Substitutions in a nanobody against an Rrf2 family regulator

The target was an Rrf2 family transcriptional regulator from Hyphomicrobiales, possibly a single domain of the protein.

Target sequence: MKRDSRLSIVLHGLLHMQAQGKPMTSAELALCMDTNPVVVRRTMAGLRENGLVSSEKGHGGGWTIARPLAGISLLDIHESLGEPDVVGFSNKDESPGCLIERAVNRELDAAMDEMRAVFTARMRAITLADIWDSVREPFNAHHNYRKDHPDDA

Starting nanobody, numbered sequentially rather than by an antibody scheme: QVQLQESGGGLVQTGGSLRLSCKASGRTSDVREMAWSRQAPGKQREFVASIRFLSGRTYYSGSVKGRFTVSRDNAKETVYLQMNDLKPEDSAVYYCAAREDLWPDFSLSTFDYWGRGTQVTVSS

Folding the sequences together gives this model.
């Protein structure tokens, strides 16, 4: 998995929304997510559809987190992004004419199901609150965000 | 953990060009963005330009856009500021800065590491 995967980039944006404590515009999020406002709006619309963020229009509006951080799991975010399966398995690989391939594919499918179950369980157990708590103190010690710069709000 | 060293400053005529360099050393693997700022005598330090390490996106203040170009050496850890069509108001001490995180703006307070600066003087 790449360091800057879509899940990681979105988590970065959400944590800045938490730290800022007020609505963030798509342009502001684009800067901290290293992308453009169109991509931000599309991404945030998926999160909004699943009740993870909300938006306010007009002057002073923007994106906000819609639930307490403890009520948002990594799985919630992952599913809201429409991410492909952790381990890709082509639906086009079925071959009806080979007994050995069918037997192998059945074993591979079982292994994939086990891996998906472990991944899902781990992601459901981790919340945004857990991630925020793990980075808040090191983040403030190594970055000067929010503690020393109220004008950044 | 990160040391920044600017070089390439000097005296240049109006309309001339100059190329600044900033070499980063130390624990540079976590650096996500490097930037240039400047401070003219009697003025506040101001953002000039920046480059994002992973995406390569560049950003410029309005006063330098179209004249200055920030770039990064593929050999790593060195960022350049190419300054063209220099004007007397570009005279300043130019500082290199780095940050380990991306922020929703370019507020100078969000930069974690700073160099000692290099003087650029543009004569009439």
């Amino acid at each position: 998995m790449k360091r800057d995967s879509r899940l990681s980039i979105v988590l970065h944006g959400l944590l800045h929304m938490q730290a800022q404590g007020k609505p963030m515009t798509s342009a502001e999020l684009a800067l901290c997510m290293d992308t453009n406002p169109v991509v931000v709006r599309r991404t945030m619309a998926g999160l909004r559809e699943n009740g993870l963020v909300s938006s306010e229009k007009g002057h002073g509006g923007g994106w906000t987190i819609a639930r307490p951080l403890a009520g948002i799991s990594l799985l919630d975010i992952h599913e809201s992004l429409g991410e492909p399966d952790v381990v890709g398995f082509s639906n086009k690989d079925e071959s009806p004419g080979c007994l050995i391939e069918r037997a192998v594919n059945r074993e591979l499918d079982a292994a994939m199901d086990e891996m998906r179950a472990v991944f899902t369980a781990r992601m459901r157990a981790i919340t945004l609150a857990d991630i925020w708590d793990s980075v808040r103190e090191p983040f403030n010690a190594h970055h000067n965000y929010r503690k020393d710069h109220p004008d950044d709000a | 953990q990160v040391q920044l060293q600017e070089s390439g400053g000097g005296l240049v005529q109006t309309g001339g060009s100059l190329r600044l360099s900033c070499k980063a050393s130390g624990r540079t693997s976590d650096v996500r963005e490097m930037a240039w700022s400047r401070q003219a005598p009697g003025k506040q330090r101001e953002f000039v330009a920046s480059i994002r390490f992973l995406s390569g996106r560049t950003y410029y203040s309005g006063s330098v856009k179209g004249r200055f170009t920030v770039s990064r050496d593929n050999a790593k850890e060195t960022v350049y500021l190419q300054m063209n069509d220099l004007k007397p108001e570009d005279s300043a001490v130019y500082y290199c800065a780095a940050r380990e995180d991306l922020w929703p703006d370019f507020s100078l307070s969000t930069f974690d590491y700073w160099g000692r600066g290099t003087q650029v003087t543009v004569s009439s």

All structures, and the effect of every substitution, were inferred from computer predictions rather than measured.

Design 1. L102F changed a CDR3 leucine whose side chain rested against target C32 and D34, and whose backbone hydrogen-bonded to target H12 and H16. Relative to the starting nanobody, the first incumbent, it was computed to be strongly unfavorable. The variant could not be placed reliably on the target. Phenylalanine has the same backbone groups as leucine, so the likely problem was a larger, rigid side chain in a snug site.

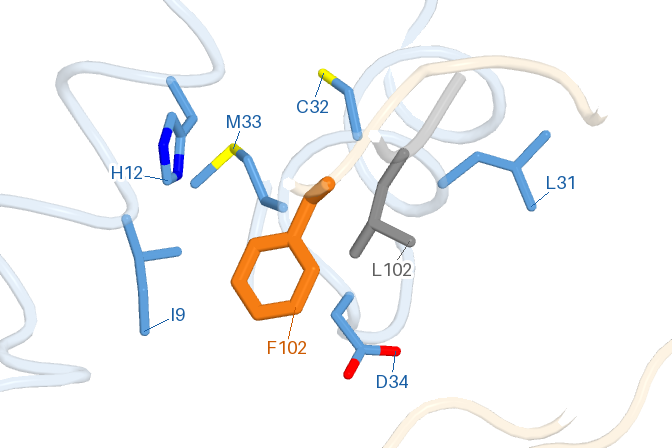
L102F near target H12, L31, C32 and D34, with the old side chain in gray, the new one in orange and target residues in blue. Dashes in these pictures mark polar contacts in a single prediction; some don't hold up in repeat predictions, and the text doesn't count them.

Design 2. R52G removed a CDR2 arginine that lay against target D34, formed a salt bridge with it and hydrogen-bonded to the backbone of target L31. The substitution was computed to be highly unfavorable, and no dependable binding mode emerged. Glycine probably left this patch uncovered and may have loosened CDR2. Because charge and bulk disappeared together, the result did not show which mattered.

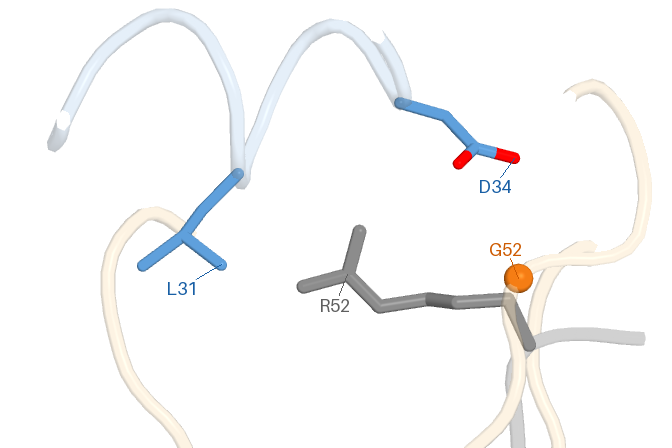
R52G beside target L31 and D34.

Design 3. S107Y/F111Y altered CDR3, where S107 only grazed target D152 and F111 had no consistent contact. The pair was computed to be favorable and became the incumbent. The nanobody shifted, and Y107 settled against target H142, Y145, R146, H149, D152 and A153, hydrogen-bonding to the backbone of R146 and H149. Binder P104 also gained contact with target C32, while binder D105 and T110 reached target H142. Y111 made no steady contact. The likely explanation was that a large ring with a hydroxyl could engage the target's C-terminal helix and tail where serine fell short, although neither substitution was tested alone.

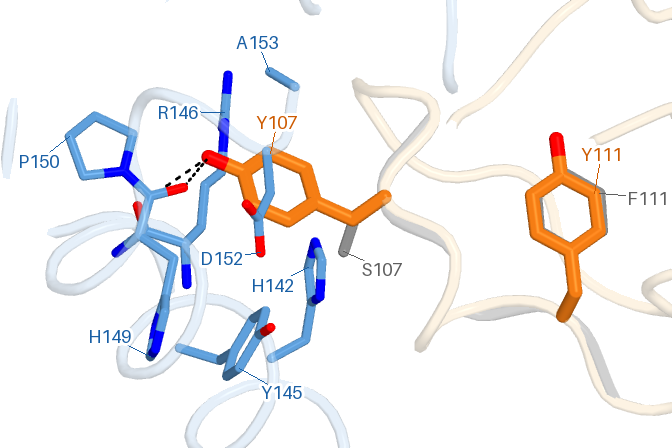
S107Y/F111Y near target H142, Y145, R146 and H149, with the old binder superimposed on the new pose.

Design 4. R52F replaced the CDR2 arginine that still held its salt bridge to target D34 and its hydrogen bond to the L31 backbone. This change was computed to be favorable, and it was carried forward. F52 lay against target L31 and D34. Nearby, binder L54 came into contact with D34, and the backbones of both L54 and S55 gained hydrogen bonds to it, while binder P104 lost contact with target C32. The salt bridge was therefore dispensable. Together with R52G, this suggested that position 52 needed bulk, and that a ring could cover L31 while the CDR2 backbone satisfied the aspartate.

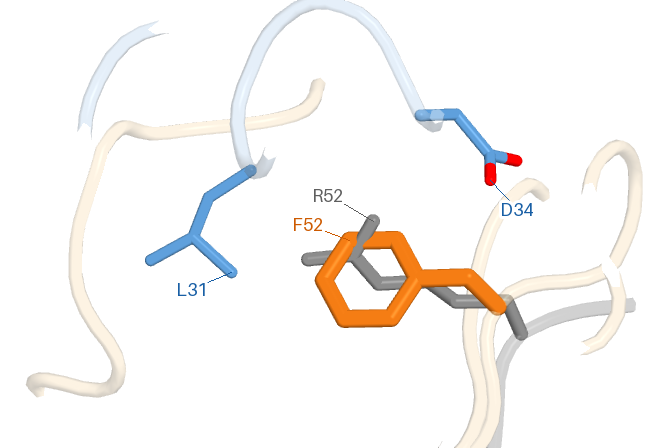
R52F beside target L31 and D34.

Design 5. S55K/L102S/T110N touched both contacting loops. In CDR2, S55 hydrogen-bonded to target D34 through its side chain and backbone. In CDR3, L102 sat against target C32 and D34, and T110 against target H142. The combination was computed to be very unfavorable, with no trustworthy placement of the nanobody. Lysine may have been too long for the close fit around D34, despite its complementary charge, and serine lacked leucine's hydrophobic surface. The individual effects could not be separated.

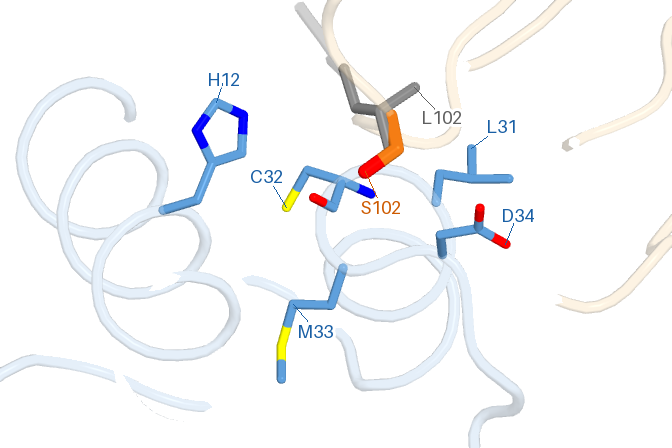
L102S near target H12, L31, C32 and D34, with the variant superimposed on the earlier design's pose.

Design 6. R57Y/E100M/D101T changed one CDR2 residue and two in CDR3. In the incumbent, R57 lay along target T35 and N36 and hydrogen-bonded to the T35 backbone, while neither E100 nor D101 made a steady contact. The computed effect was favorable, making this the new incumbent. Y57 kept the contact with T35 and N36 and formed a hydrogen bond to N36. M100 did not engage the target, and T101 only brushed target H12 and F139. Binder D105 lost its packing against target H142 but kept its hydrogen bond. Tyrosine may have suited the small polar residues of this target loop, or removing two acidic groups from CDR3 may have helped. No one substitution could be credited.

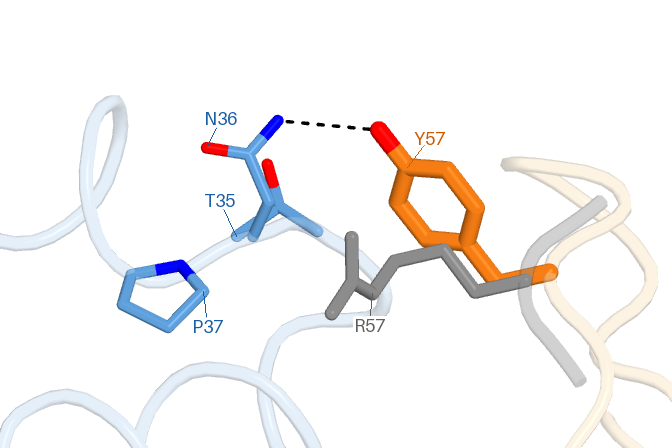
R57Y beside target T35, N36 and P37.

Design 7. F106N/Y107S replaced adjacent CDR3 aromatics. F106 contacted target L31, and Y107 spanned the C-terminal patch from target H142 to A153. Together the substitutions were computed to be sharply unfavorable, and the position of the nanobody became uncertain. Small polar side chains probably could not replace the broad surface that the rings offered to these two parts of the target.

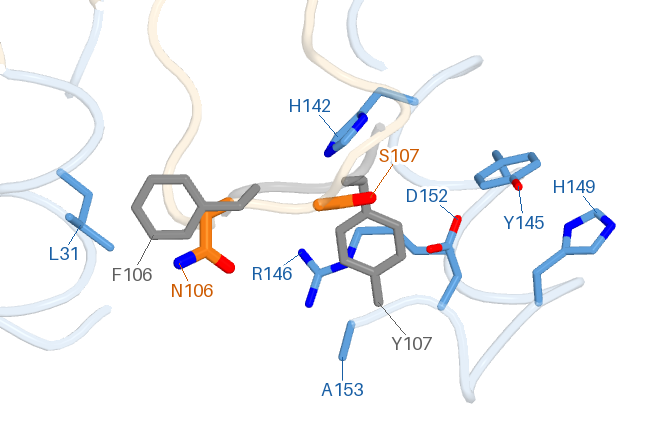
F106N/Y107S near target L31, H142, Y145, R146 and H149.

Design 8. S29G/P104G/D105T combined a change at S29, a CDR1 residue with no steady contact, with two in CDR3. P104 nestled among target H16, M24, E28 and H143, and its backbone hydrogen-bonded to target R146. D105 formed a salt bridge with R146 and a hydrogen bond with target H142. A large unfavorable effect was computed, and the complex had no well-defined arrangement. Glycine at 104 would remove both the proline's packing and its restraint on the loop, and threonine at 105 could not form a salt bridge. Either was a plausible cause, and a contribution from S29G was not excluded.

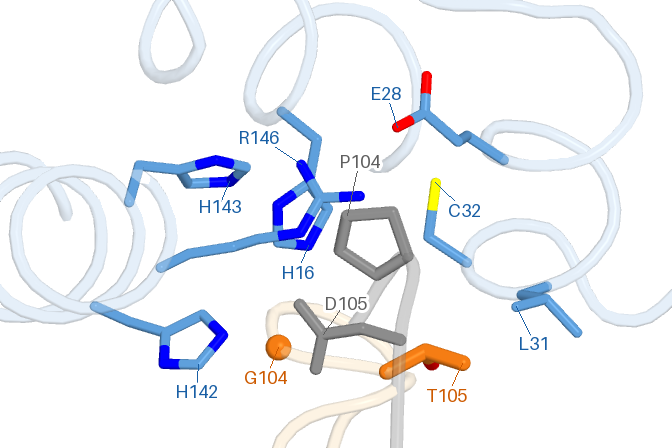
P104G/D105T near target H16, E28, H142, H143 and R146, with the variant superimposed on the earlier design's pose.

Design 9. D30K reversed the charge of a CDR1 residue that had no lasting contact with the target. It was computed to be essentially neutral, and the incumbent was retained. K30 made no steady contact either, which probably explained why the charge mattered so little.

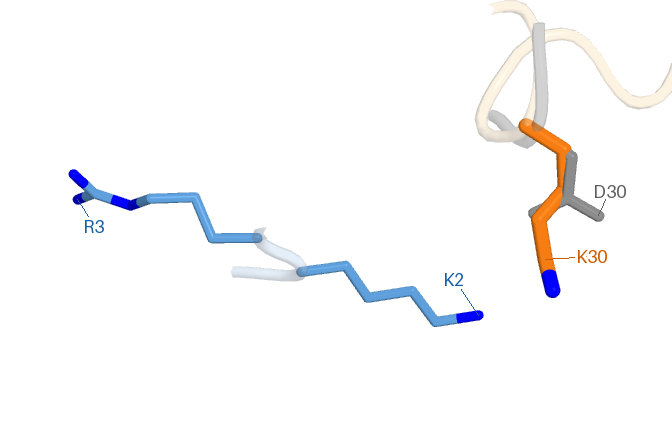
D30K with target K2 and R3.

Design 10. F52R/W103F/Y107S restored two starting residues and shrank a CDR3 tryptophan. F52 covered target L31 and D34, W103 contacted target H16, F139 and H142, and Y107 occupied the C-terminal patch. This set was computed to be strongly unfavorable. In a shifted pose, R52 regained its salt bridge and hydrogen bond, but binder L54 lost its contacts with target D34 and binder S55 no longer packed against it. F103 reached H16 and H142 but not F139, and S107 had no steady partner. The restored salt bridge apparently could not offset the combined loss of aromatic surface and CDR2 contacts.

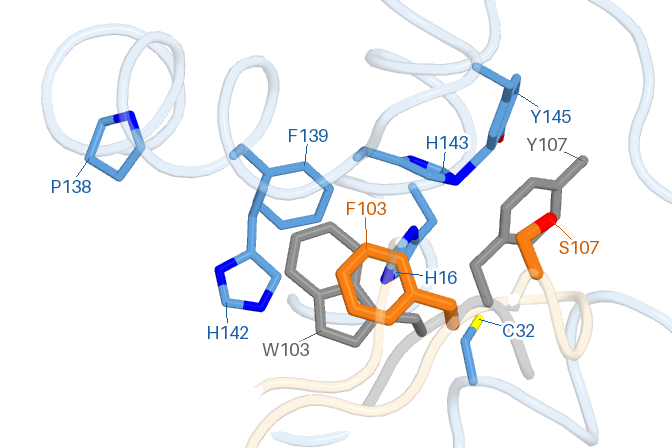
W103F/Y107S near target H16, F139, H142 and Y145.

Design 11. Y59F/Y107N removed the hydroxyl from Y59, a CDR2 residue touching target L31, and replaced the tyrosine that hydrogen-bonded to the backbone of target R146 and H149. The result was computed to be markedly unfavorable, and no reliable pose was found. Asparagine can form hydrogen bonds but lacks tyrosine's reach and flat face, so Y107N seemed the likelier cause. Y59F was not tested separately.

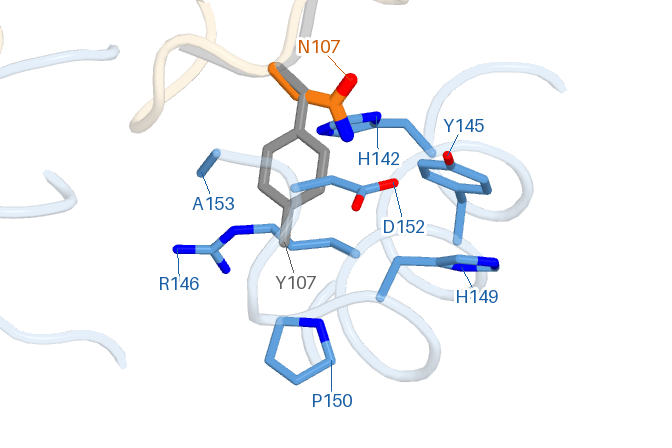
Y107N near target H142, Y145, R146 and H149, with the variant superimposed on the earlier design's pose.

Design 12. Y57L/W103F changed the CDR2 tyrosine at target T35 and N36 and the CDR3 tryptophan at target H16, F139 and H142. The pair was computed to be highly unfavorable. The nanobody moved, leaving L57 against target M115 and F103 in marginal contact with target A117, both outside the incumbent's site. Losing the hydrogen bond to N36 along with part of the ring surface at 103 may have undermined the original pose. The new contacts did not reveal which loss mattered more.

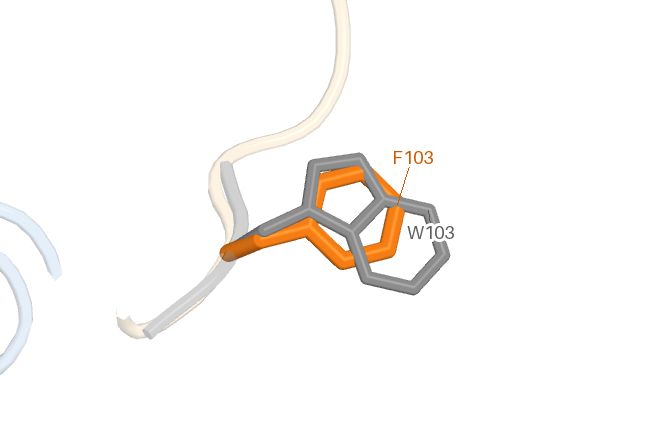
W103F with the old binder superimposed on the new pose and no target residue close enough to be drawn.

Design 13. F52R/Y57R/Y107S returned three aromatics to their starting identities. F52 had contacted target L31 and D34, Y57 target T35 and N36, and Y107 the C-terminal helix and tail. The computed effect was unfavorable by a wide margin. The pose shifted and R52 re-formed its polar contacts, but R57 touched only T35 and S107 made no steady contact. Binder L54 and S55 lost the same D34 contacts as in design 10. The loss was consistent with the gains in designs 3, 4 and 6, and probably reflected thinner coverage at both ends of the site.

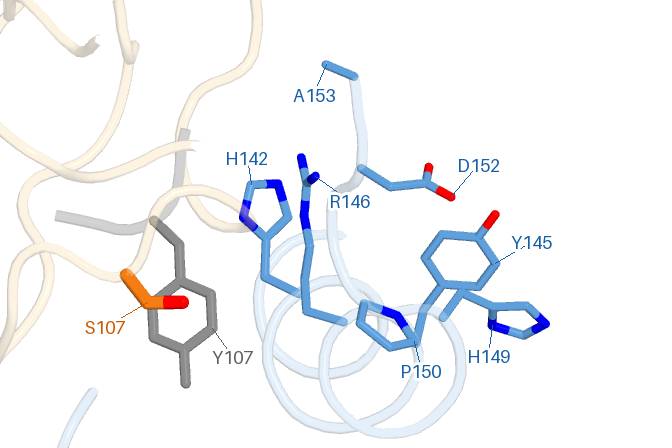
Y107S near target H142, Y145, R146, H149 and D152.

Design 14. W103T replaced only the CDR3 tryptophan that lay against target H16, F139 and H142. It was computed to be very unfavorable, and the nanobody could not be positioned with confidence. This isolated the importance of W103. A short, branched threonine presumably could not span these histidine and phenylalanine rings as the indole did.

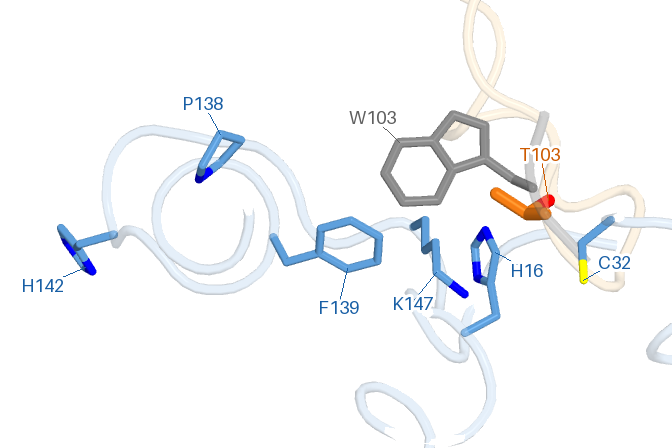
W103T near target H16, C32, F139 and H142.

Design 15. F52R/Y107S reverted the phenylalanine at target L31 and D34 and the tyrosine in the C-terminal patch, leaving Y57 in place. These reversions were computed to be strongly unfavorable. R52 recovered its salt bridge, again with the loss of the L54 contacts and S55 packing at target D34. S107 only grazed target D152, and binder S109 gained a contact with target Y145. That addition apparently did little to replace the tyrosine. Y111 was still present, which supported Y107 as the useful half of design 3, although the simultaneous change at 52 left this an inference.

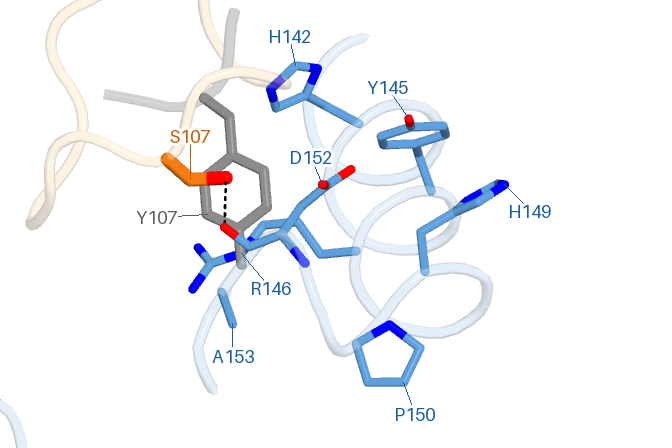
Y107S beside target H142, Y145, R146, H149 and D152.

The best design overall was design 6, which carried R52F/R57Y/E100M/D101T/S107Y/F111Y. It was computed to be much more favorable than the starting nanobody, and its interface was predicted with confidence.

Final sequence: QVQLQESGGGLVQTGGSLRLSCKASGRTSDVREMAWSRQAPGKQREFVASIFFLSGYTYYSGSVKGRFTVSRDNAKETVYLQMNDLKPEDSAVYYCAARMTLWPDFYLSTYDYWGRGTQVTVSS

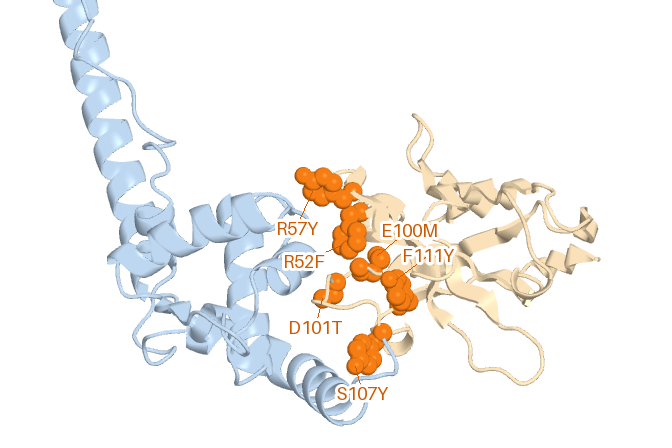
The whole final complex, with the target in pale blue, the binder in pale orange and side chains that differ from the start as orange spheres.

Against this target, the predictions favored a binder that covered the L31 to N36 stretch with CDR2 and reached from H12 and H16 to the C-terminal tail with CDR3. In CDR2, they preferred phenylalanine at 52 over arginine or glycine, with target D34 held by hydrogen bonds from binder L54 and S55 instead of a salt bridge. The best design also had tyrosine at 57 for target T35 and N36, and aromatics at 59 and 106 for target L31.

In CDR3, the clearest predicted preferences were leucine at 102, against target C32 and D34, and tryptophan at 103, against target H16, F139 and H142. Tyrosine at 107 appeared to secure the C-terminal patch, and every variant that gave it up was strongly unfavorable, though each carried other changes. The rigid P104 and the acidic D105, which paired with target R146, looked worth keeping on similarly combined evidence. Binder position 30 tolerated a charge reversal, and positions 100 and 111 made no steady contact. The predictions argued against enlarging L102 to phenylalanine, exchanging the contacting aromatics for small or flexible side chains, and giving up the ring at 52 to regain a salt bridge.